The site on this target, an antitoxin Xre/MbcA/ParS-like toxin-binding domain-containing protein from a Chloroflexota bacterium, posed a problem of mixed chemistry. Leucine, proline and tyrosine lay among acidic and basic side chains, spread over helices and loops. A binder had to cover the nonpolar patches without stranding the neighbouring charges away from water.

Target sequence: MTTVMAVAPIDIREARHILGFTQIQLGAAFGGIRPETISRWERASSRYQLKVRPLHAEIMRQLTQATDLLQELYPDKADRTQFLNTPQRELGNRTPIETILQDPPYGLRDVVHLLGRMAEGIPT

Starting minibinder, 81 residues: MSEELRRRIEEARRRLERLAEEVKRQRAEQYHISILEAIESHLEYIESMVREGEPEEEIEFDLEPLELAEENLERALRRAA

Backbone model:
């Protein structure tokens, strides 16, 4: 049996800071990871190559896309927070935070797509 | 290990196989294929935990995100069909 772990592709603490998430919220975005596990990941990822399950690595890749786009569009943390908490028509009048936390990992993908369209200057 | 947890793991494998067939049938976009592959690798890890005799609580904890991801992939494939 080949058990596969993947290298975590993101600085998890930095990503959480960019989103303004608690460890509980980030755990929910991963489909129900306990905040203690998020804490361990954050400590490890800042110092070592963290090995994670492939599903979590895929979610982390999407988080990278989301945080990169958020920083491009909203360099100011207050503006990012406002965006993340404002209902969006393209998200069915849900906020980006609500969307990320629902239907992992597909809600996060929806937010990444919205951010990508905004970065291209296409009306949303 | 409880019969309930064993049943859930077996069902996760069967659902994964059905999802793999649906992904192929629809010629689903690459994102769905990537999620399916990640789910498969995650399930293999869970099955290894069972063989190694890992604590049931740890197995169940890893299984819950996988079950959710399968459900959400299935929903996404239905919308795309």
């Amino acid at each position: 049996m080949t058990t596969v772990m993947a290298v975590a592709p993101i600085d998890i603490r930095e990503a959480r800071h960019i989103l303004g998430f608690t460890q509980i919220q980030l755990g929910a975005a991963f489909g129900g990871i306990r905040p203690e596990t998020i804490s361990r990941w954050e400590r490890a990822s800042s110092r070592y190559q963290l090995k994670v399950r492939p599903l979590h690595a895929e979610i982390m890749r999407q988080l990278t896309q989301a945080t990169d786009l958020l920083q491009e569009l909203y360099p100011d943390k207050a503006d990012r927070t406002q965006f993340l908490n404002t209902p969006q028509r393209e998200l069915g009048n849900r906020t980006p935070i609500e969307t990320i936390l629902q239907d992992p990992p597909y809600g996060l993908r929806d937010v990444v797509h919205l951010l990508g369209r905004m970065a291209e200057g296409i009306p949303t | 290990m409880s019969e309930e947890l064993r049943r859930r793991i077996e069902e996760a494998r069967r659902r994964l196989e059905r999802l793999a067939e649906e992904v192929k049938r629809q010629r689903a976009e690459q994102y769905h294929i990537s999620i399916l592959e990640a789910i498969e690798s995650h399930l293999e890890y869970i099955e290894s935990m069972v063989r190694e005799g890992e604590p049931e609580e740890e197995i169940e904890f890893d299984l819950e995100p996988l079950e959710l991801a399968e459900e959400n992939l299935e929903r996404a494939l239905r919308r795309a069909a």

The binder presented its second and third helices to this surface. In each round, mutations were made in the running best and the variant was compared with it. All structures and outcomes described here were computed by a model, and none was tested in the laboratory.

## Round 1: A69V

A69, on the binder's third helix, rested against the target's L55. Changing it to valine made predicted affinity much higher, and the variant became the running best.

V69 kept L55 and also reached the target's P105. The branched side chain probably filled nonpolar space that alanine had left open. Nearby, binder A38 traded target P54 for E58, while binder I35 lost touch with E58.

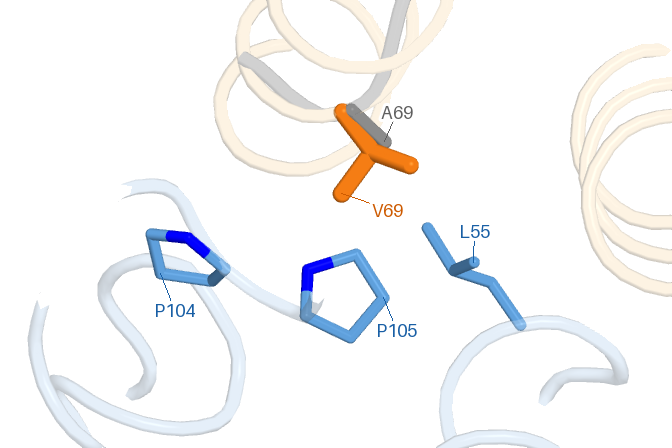
A69V beside target L55, P104 and P105, with the old side chain gray, the new one orange and target residues blue. Only one of the repeated predictions is pictured each time, with dashes for its possible hydrogen bonds; the text counts only contacts that most of the models share.

## Round 2: H42L and Y45Q

Both mutations fell on the second helix, where H42 lay against target R53, L55 and H56, and Y45 against target M5 and R53. Predicted affinity was far lower, and the pair was discarded.

The variant could not be placed reliably on the target. Removing both rings beside R53 may have taken away too much packing surface, though the effects could not be separated.

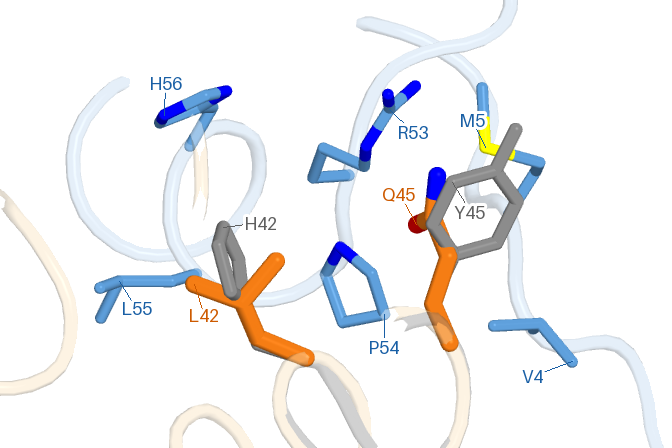
H42L and Y45Q overlaid on the earlier design's pose, near target M5, R53, L55 and H56.

## Round 3: A38H

The small A38 of the second helix touched the target's L55 and E58. With histidine there, predicted affinity fell steeply, so alanine stayed.

No dependable binding pose emerged. The helix probably ran too close to the target here to admit a ring in place of a methyl group.

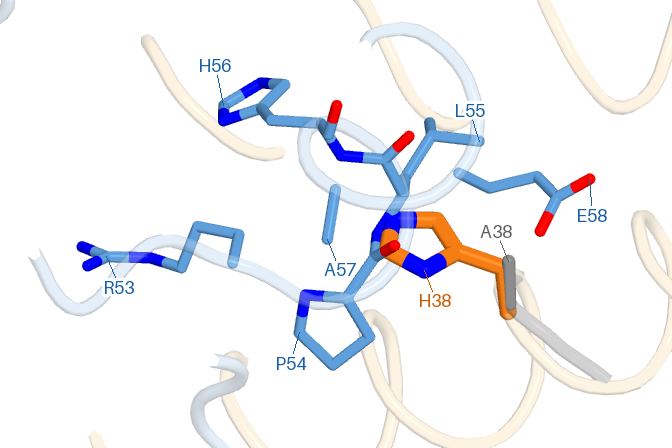
A38H overlaid on the earlier design's pose, near target P54, L55 and E58.

## Round 4: I33V and L68A

The binder's I33, on the second helix, had no lasting contact with the target, while L68, on the third, leaned on target G31 and P104. Shortening both gave higher predicted affinity. The pair joined V69 in the running best.

V33 likewise stayed clear of the target, and A68 kept G31 but gave up P104. The contacts did not explain the gain. A smaller residue at 68 may have let the helix settle more comfortably, but neither mutation was tested alone.

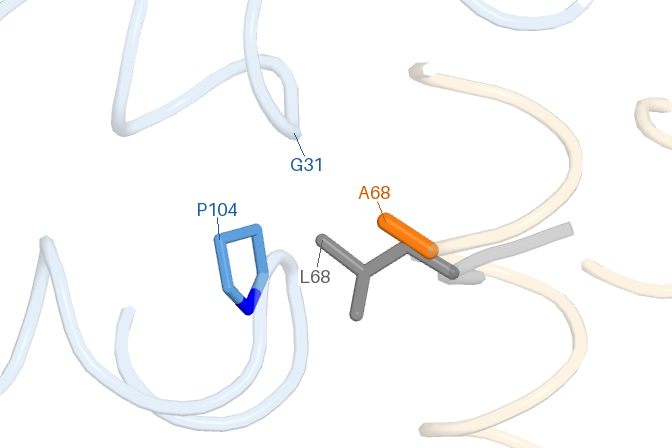
L68A beside target G31 and P104.

## Round 5: F61L and L73F

On the third helix, F61 lay against the target's R34 and L73 against its Y106. Exchanging the two residue types led to lower predicted affinity, and neither change was kept.

Each new side chain met the same partner as before, but binder N72 lost contact with Y106. Leucine may have offered arginine a poorer surface than a flat ring, or F73 may have crowded the tyrosine.

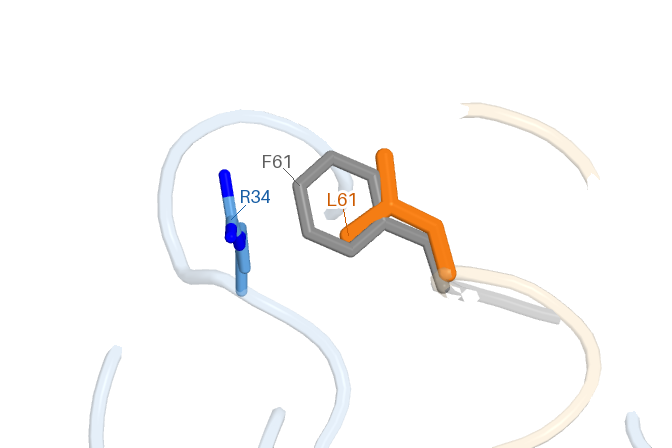
F61L beside target R34.

## Round 6: S34L

The binder's S34, on the second helix, only grazed the target's E58. Leucine in its place left predicted affinity much lower, and serine was retained.

L34 hardly reached E58 either. Elsewhere, binder Y45 shifted from target T3 to V4, binder S48 lost a hydrogen bond to T3, and binder N72 left target Y106. The greasy side chain gained nothing beside a carboxylate and may have nudged the whole binder.

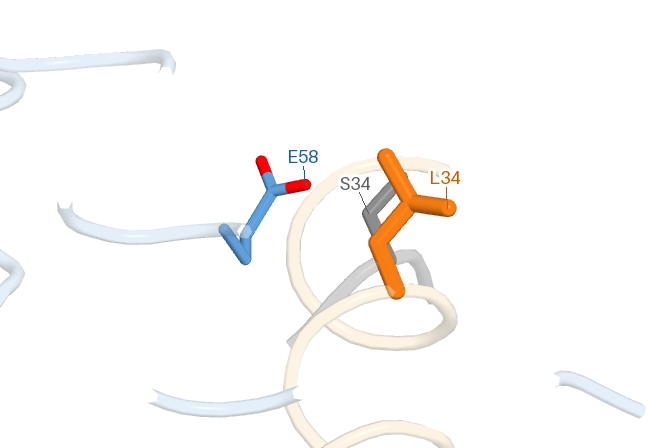
S34L beside target E58.

## Round 7: H42M

Methionine replaced the binder's H42, which sat against target R53, L55 and H56. The result was a large drop in predicted affinity, so the running best stood.

M42 still met R53 and L55 but missed H56. Binder S48 lost its bond to target T3, and binder F61 picked up target T37. A flexible chain apparently could not reproduce the fit of a flat, polar ring.

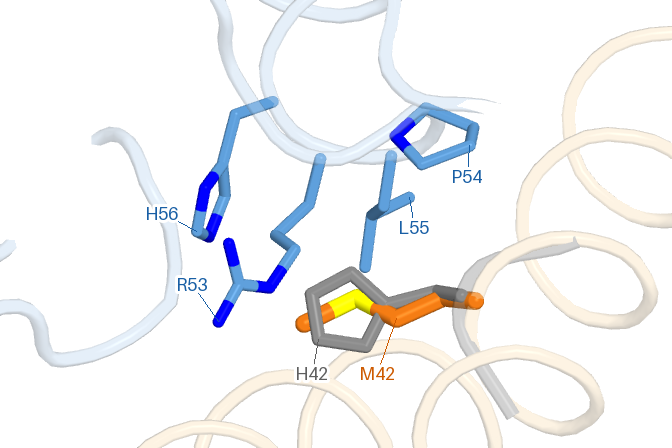
H42M among target R53, P54, L55 and H56.

## Round 8: Y31Q and N72H

Binder Y31, on the second helix, hydrogen-bonded to target Q62 and the P105 backbone while lying against Y106 and R109. Binder N72, on the third, touched target D103 and Y106 and bonded to the P104 backbone. Predicted affinity came out far lower with both replaced, and they were restored.

The model found no convincing pose. Backbone hydrogen bonds demand precise geometry, so either change could have loosened the hold on this target loop.

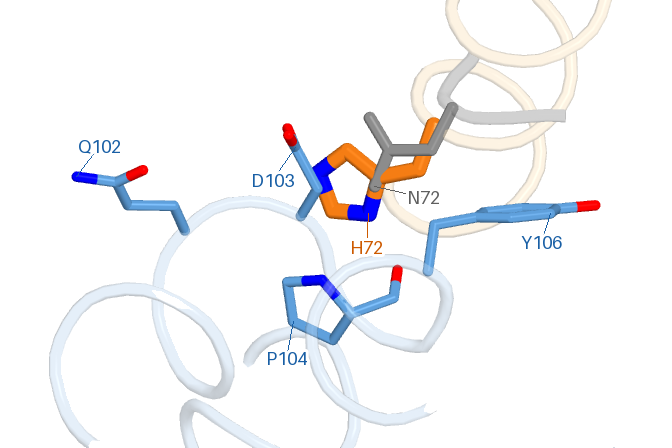
N72H beside target D103, P104 and Y106.

## Round 9: A38H

Histidine was tried at 38 again, now in the design carrying V33 and A68, where A38 touched target L55. Predicted affinity was much lower, and the mutation was dropped.

As in round 3, the binder's placement was uncertain. The repeat supported the inference that there was little room beside L55.

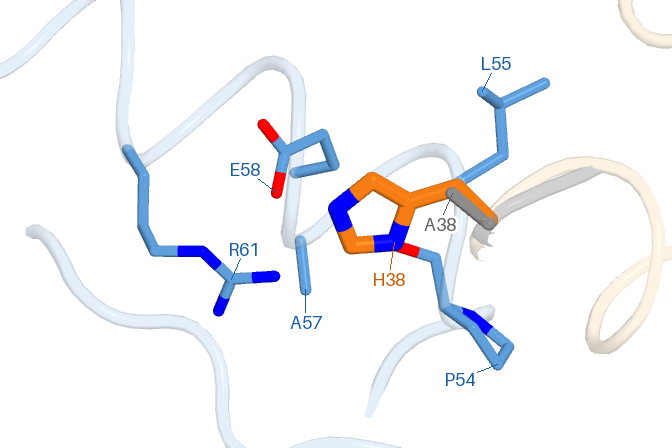
A38H overlaid on the earlier design's pose, near target L55, A57, E58 and R61.

## Round 10: H42N

Asparagine, which can mimic some of histidine's hydrogen bonding, took over H42's place against target R53, L55 and H56. This sent predicted affinity sharply lower, and histidine remained.

N42 reached only R53. Binder Y31 and S48 lost their bonds to the target's P105 backbone and T3, respectively, and binder P65 left target G31. Since methionine had also fared poorly, the ring's shape probably mattered more than polarity or greasiness alone.

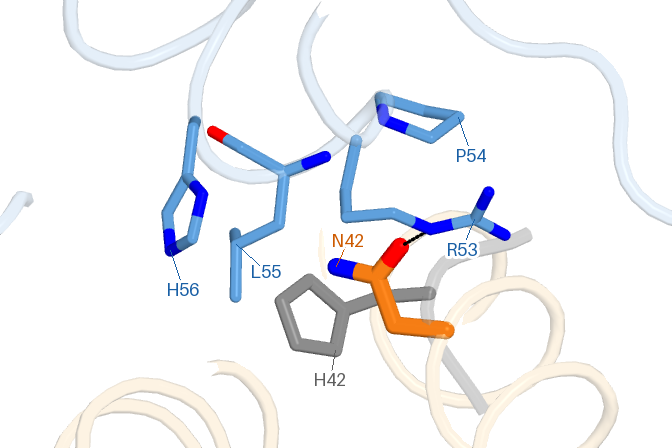
H42N among target R53, P54, L55 and H56.

## Round 11: Y45T and L73E

Binder Y45 covered the target's T3, M5 and R53, while L73 rested on its Y106. With threonine and glutamate in these positions, predicted affinity was far lower. Neither was carried forward.

No trustworthy pose was obtained. Threonine was probably too short to span the tyrosine's partners, and glutamate put a charge where nonpolar packing had been. Either could have been responsible.

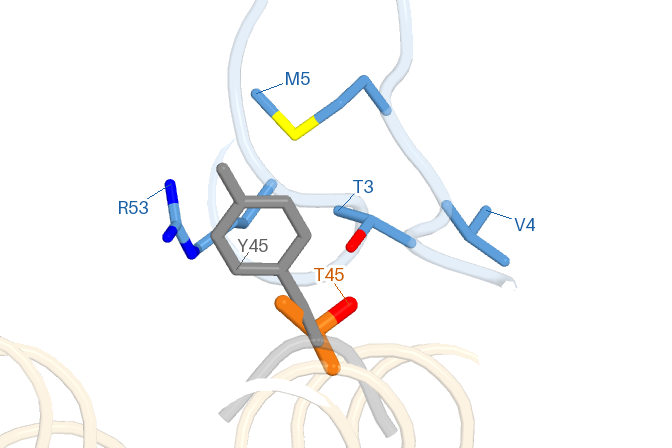
Y45T near target T3, V4, M5 and R53.

## Round 12: P65Q and L73F

P65, on the third helix, sat against the target's G31, and L73 against its Y106. The double mutant had much lower predicted affinity and was set aside.

Its position on the target was unresolved. F73 had been compatible with a pose in round 5, which cast suspicion on the long glutamine facing the target's glycine, without isolating its effect.

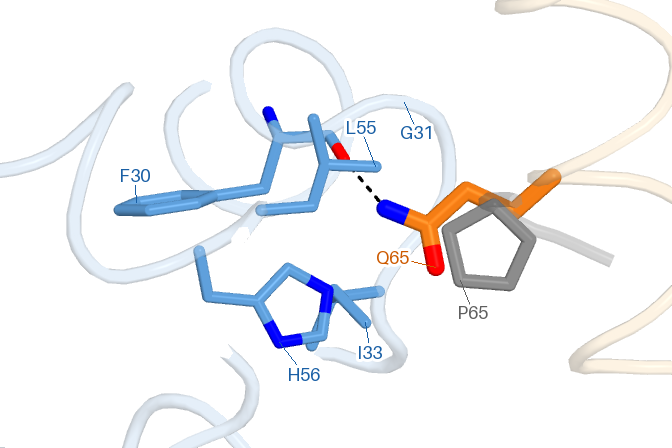
P65Q near target F30, G31, I33, L55 and H56.

## Round 13: V69D

Aspartate was substituted for the binder's V69, which nestled against target L55 and P105. Predicted affinity plunged, so valine stayed.

The binder adopted a different pose, with D69 hydrogen-bonding to target T22 and the I24 backbone. Burying a carboxylate against leucine and proline would strip away its water with little in return, which likely made the original arrangement unfavorable.

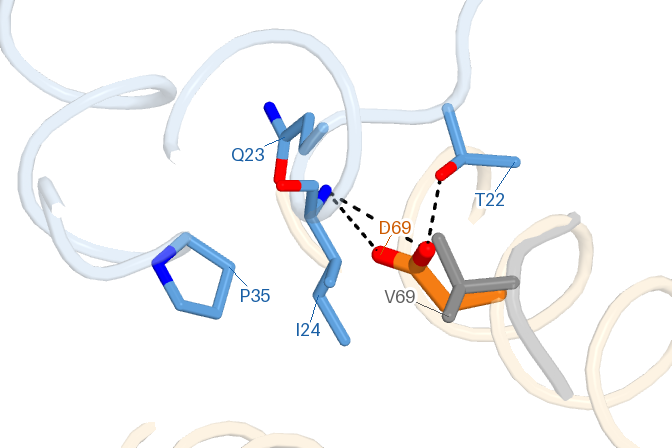
V69D near target T22, Q23 and I24, with the old binder overlaid on the new pose.

## Round 14: P65T and A76F

These third-helix mutations replaced P65, against target G31, and A76, against target Y106. Lower predicted affinity followed, and the running best was unchanged.

T65 merely brushed target F30, G31, I33, L55 and H56, while F76 still met Y106. Binder A68 lost G31, although binder D62 added packing against target R53. Threonine may have seated less snugly than proline, and the larger ring at 76 found no new partner.

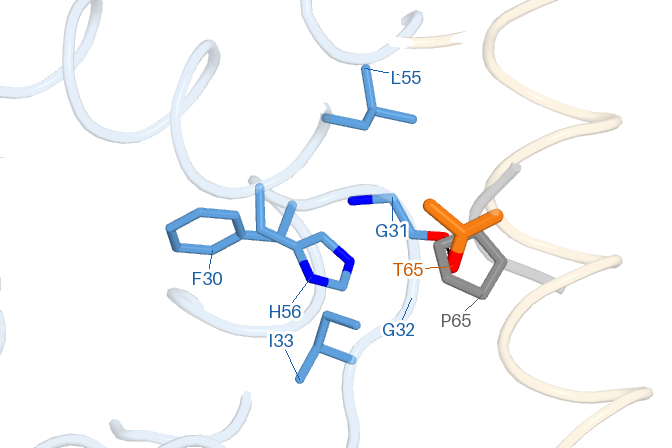
P65T among target F30, G31, I33, L55 and H56.

## Round 15: H32Y and H42L

On the second helix, H32 touched and hydrogen-bonded to target Y106, and H42 lay against target R53, L55 and H56. Mutating both lowered predicted affinity, and the histidines were kept.

Y32 touched Y106 without the hydrogen bond, and L42 only skimmed R53 and L55. Binder E29 gained a bond to target H113, but binder Y31 lost its bond to Q62, and S41 and Y45 lost target P54 and T3, respectively. The new contacts apparently did not offset the losses, though the decline was milder than with other changes at 42.

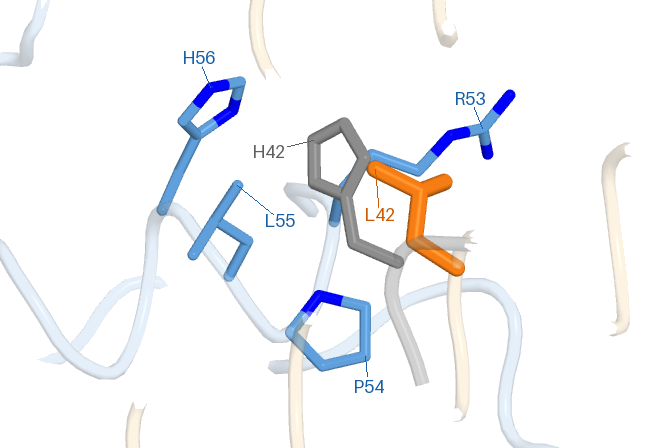
H42L among target R53, P54, L55 and H56.

## Round 16: S34D and M49R

Binder S34 and M49, both on the second helix, made only glancing contact with target E58 and R53, respectively. Giving them charges produced much lower predicted affinity, and the variant was abandoned.

D34 sat close to the like-charged E58, R49 found no stable partner, and binder S48 lost its bond to target T3. Repulsion was a plausible cause, but leucine had also done poorly at 34, so size may have mattered too.

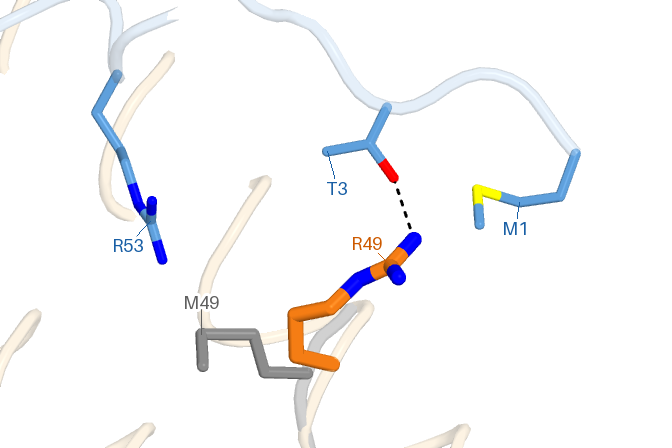
M49R near target M1, T3 and R53.

## Round 17: Y45F and A68E

One mutation removed the hydroxyl from Y45, which touched target T3, M5 and R53. The other put a charge at A68, beside target G31. Together they made predicted affinity far lower, and neither was adopted.

F45 kept M5 and R53 but moved from T3 to V4, and E68 still touched G31. Binder S48 lost its bond to T3, and binder P65 left G31. The hydroxyl may have helped position the target's N-terminal segment, or glutamate may have been too bulky.

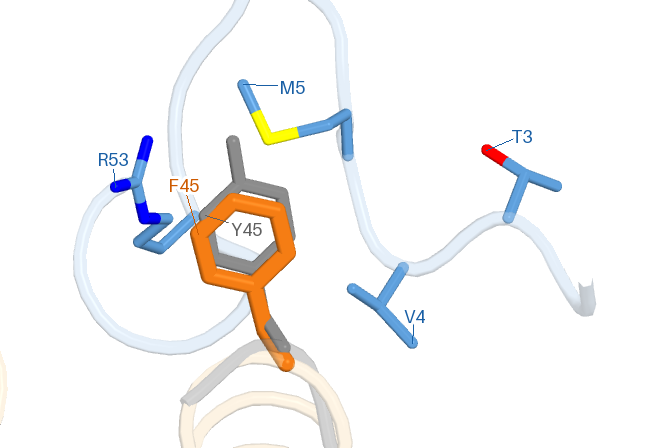
Y45F beside target T3, V4, M5 and R53.

## Round 18: N72Q

Glutamine added a methylene to the binder's N72, which touched target D103 and Y106 and hydrogen-bonded to the P104 backbone. Predicted affinity was much lower, so asparagine was retained.

No reliable pose was found. The amide chemistry was unchanged, suggesting that its exact reach toward the backbone mattered.

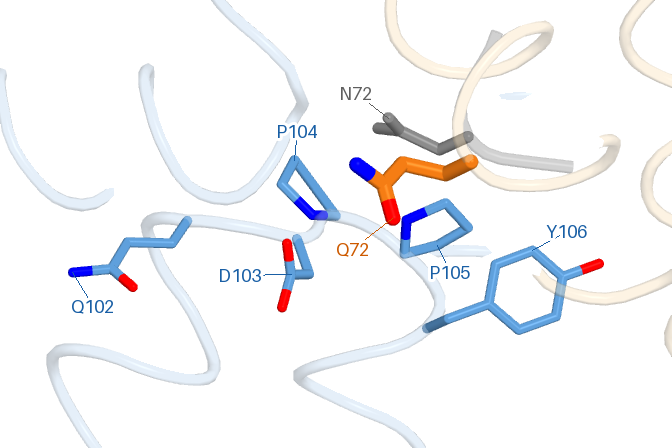
N72Q near target D103, P104, P105 and Y106.

## What the target wants from a binder

The best design overall came from round 4 and carried I33V, L68A and A69V. Its predicted affinity was much higher than that of the start, and its interface was modelled with confidence.

Final sequence: MSEELRRRIEEARRRLERLAEEVKRQRAEQYHVSILEAIESHLEYIESMVREGEPEEEIEFDLEPLEAVEENLERALRRAA

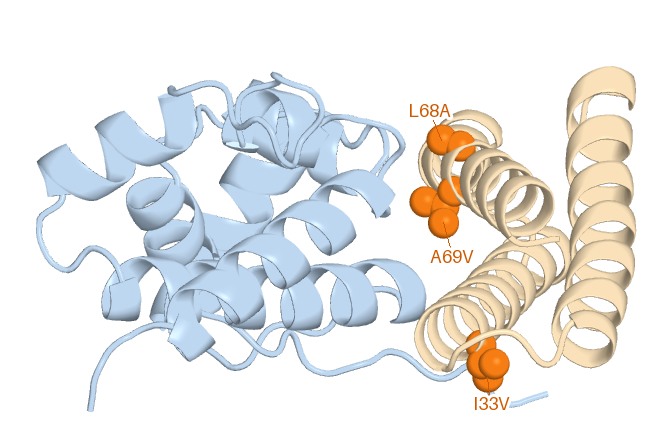
The final complex, with the target pale blue, the binder pale orange and the side chains that differ from the start as orange spheres.

The predictions favored a compact nonpolar side chain at binder position 69, with valine bridging target L55 and P105. Around it, single mutations supported alanine at 38, serine at 34, histidine at 42 against target R53, L55 and H56, and asparagine at 72 for the bond to the P104 backbone.

Paired mutations gave less direct support for binder Y31, H32 and L73 around target Y106, Y45 across T3, M5 and R53, F61 against R34, and the compact P65 and A68 against G31. Salt bridges from binder E29, D62 and R75 to target R109, R53 and D103, respectively, were present in the final model but were never varied.

The predictions argued against a charge at 69, added bulk at 34 or 38, an acid near target E58, and seemingly conservative replacements at 42 or 72. They favored filling the nonpolar gap modestly while preserving the shape and reach of the polar side chains around it.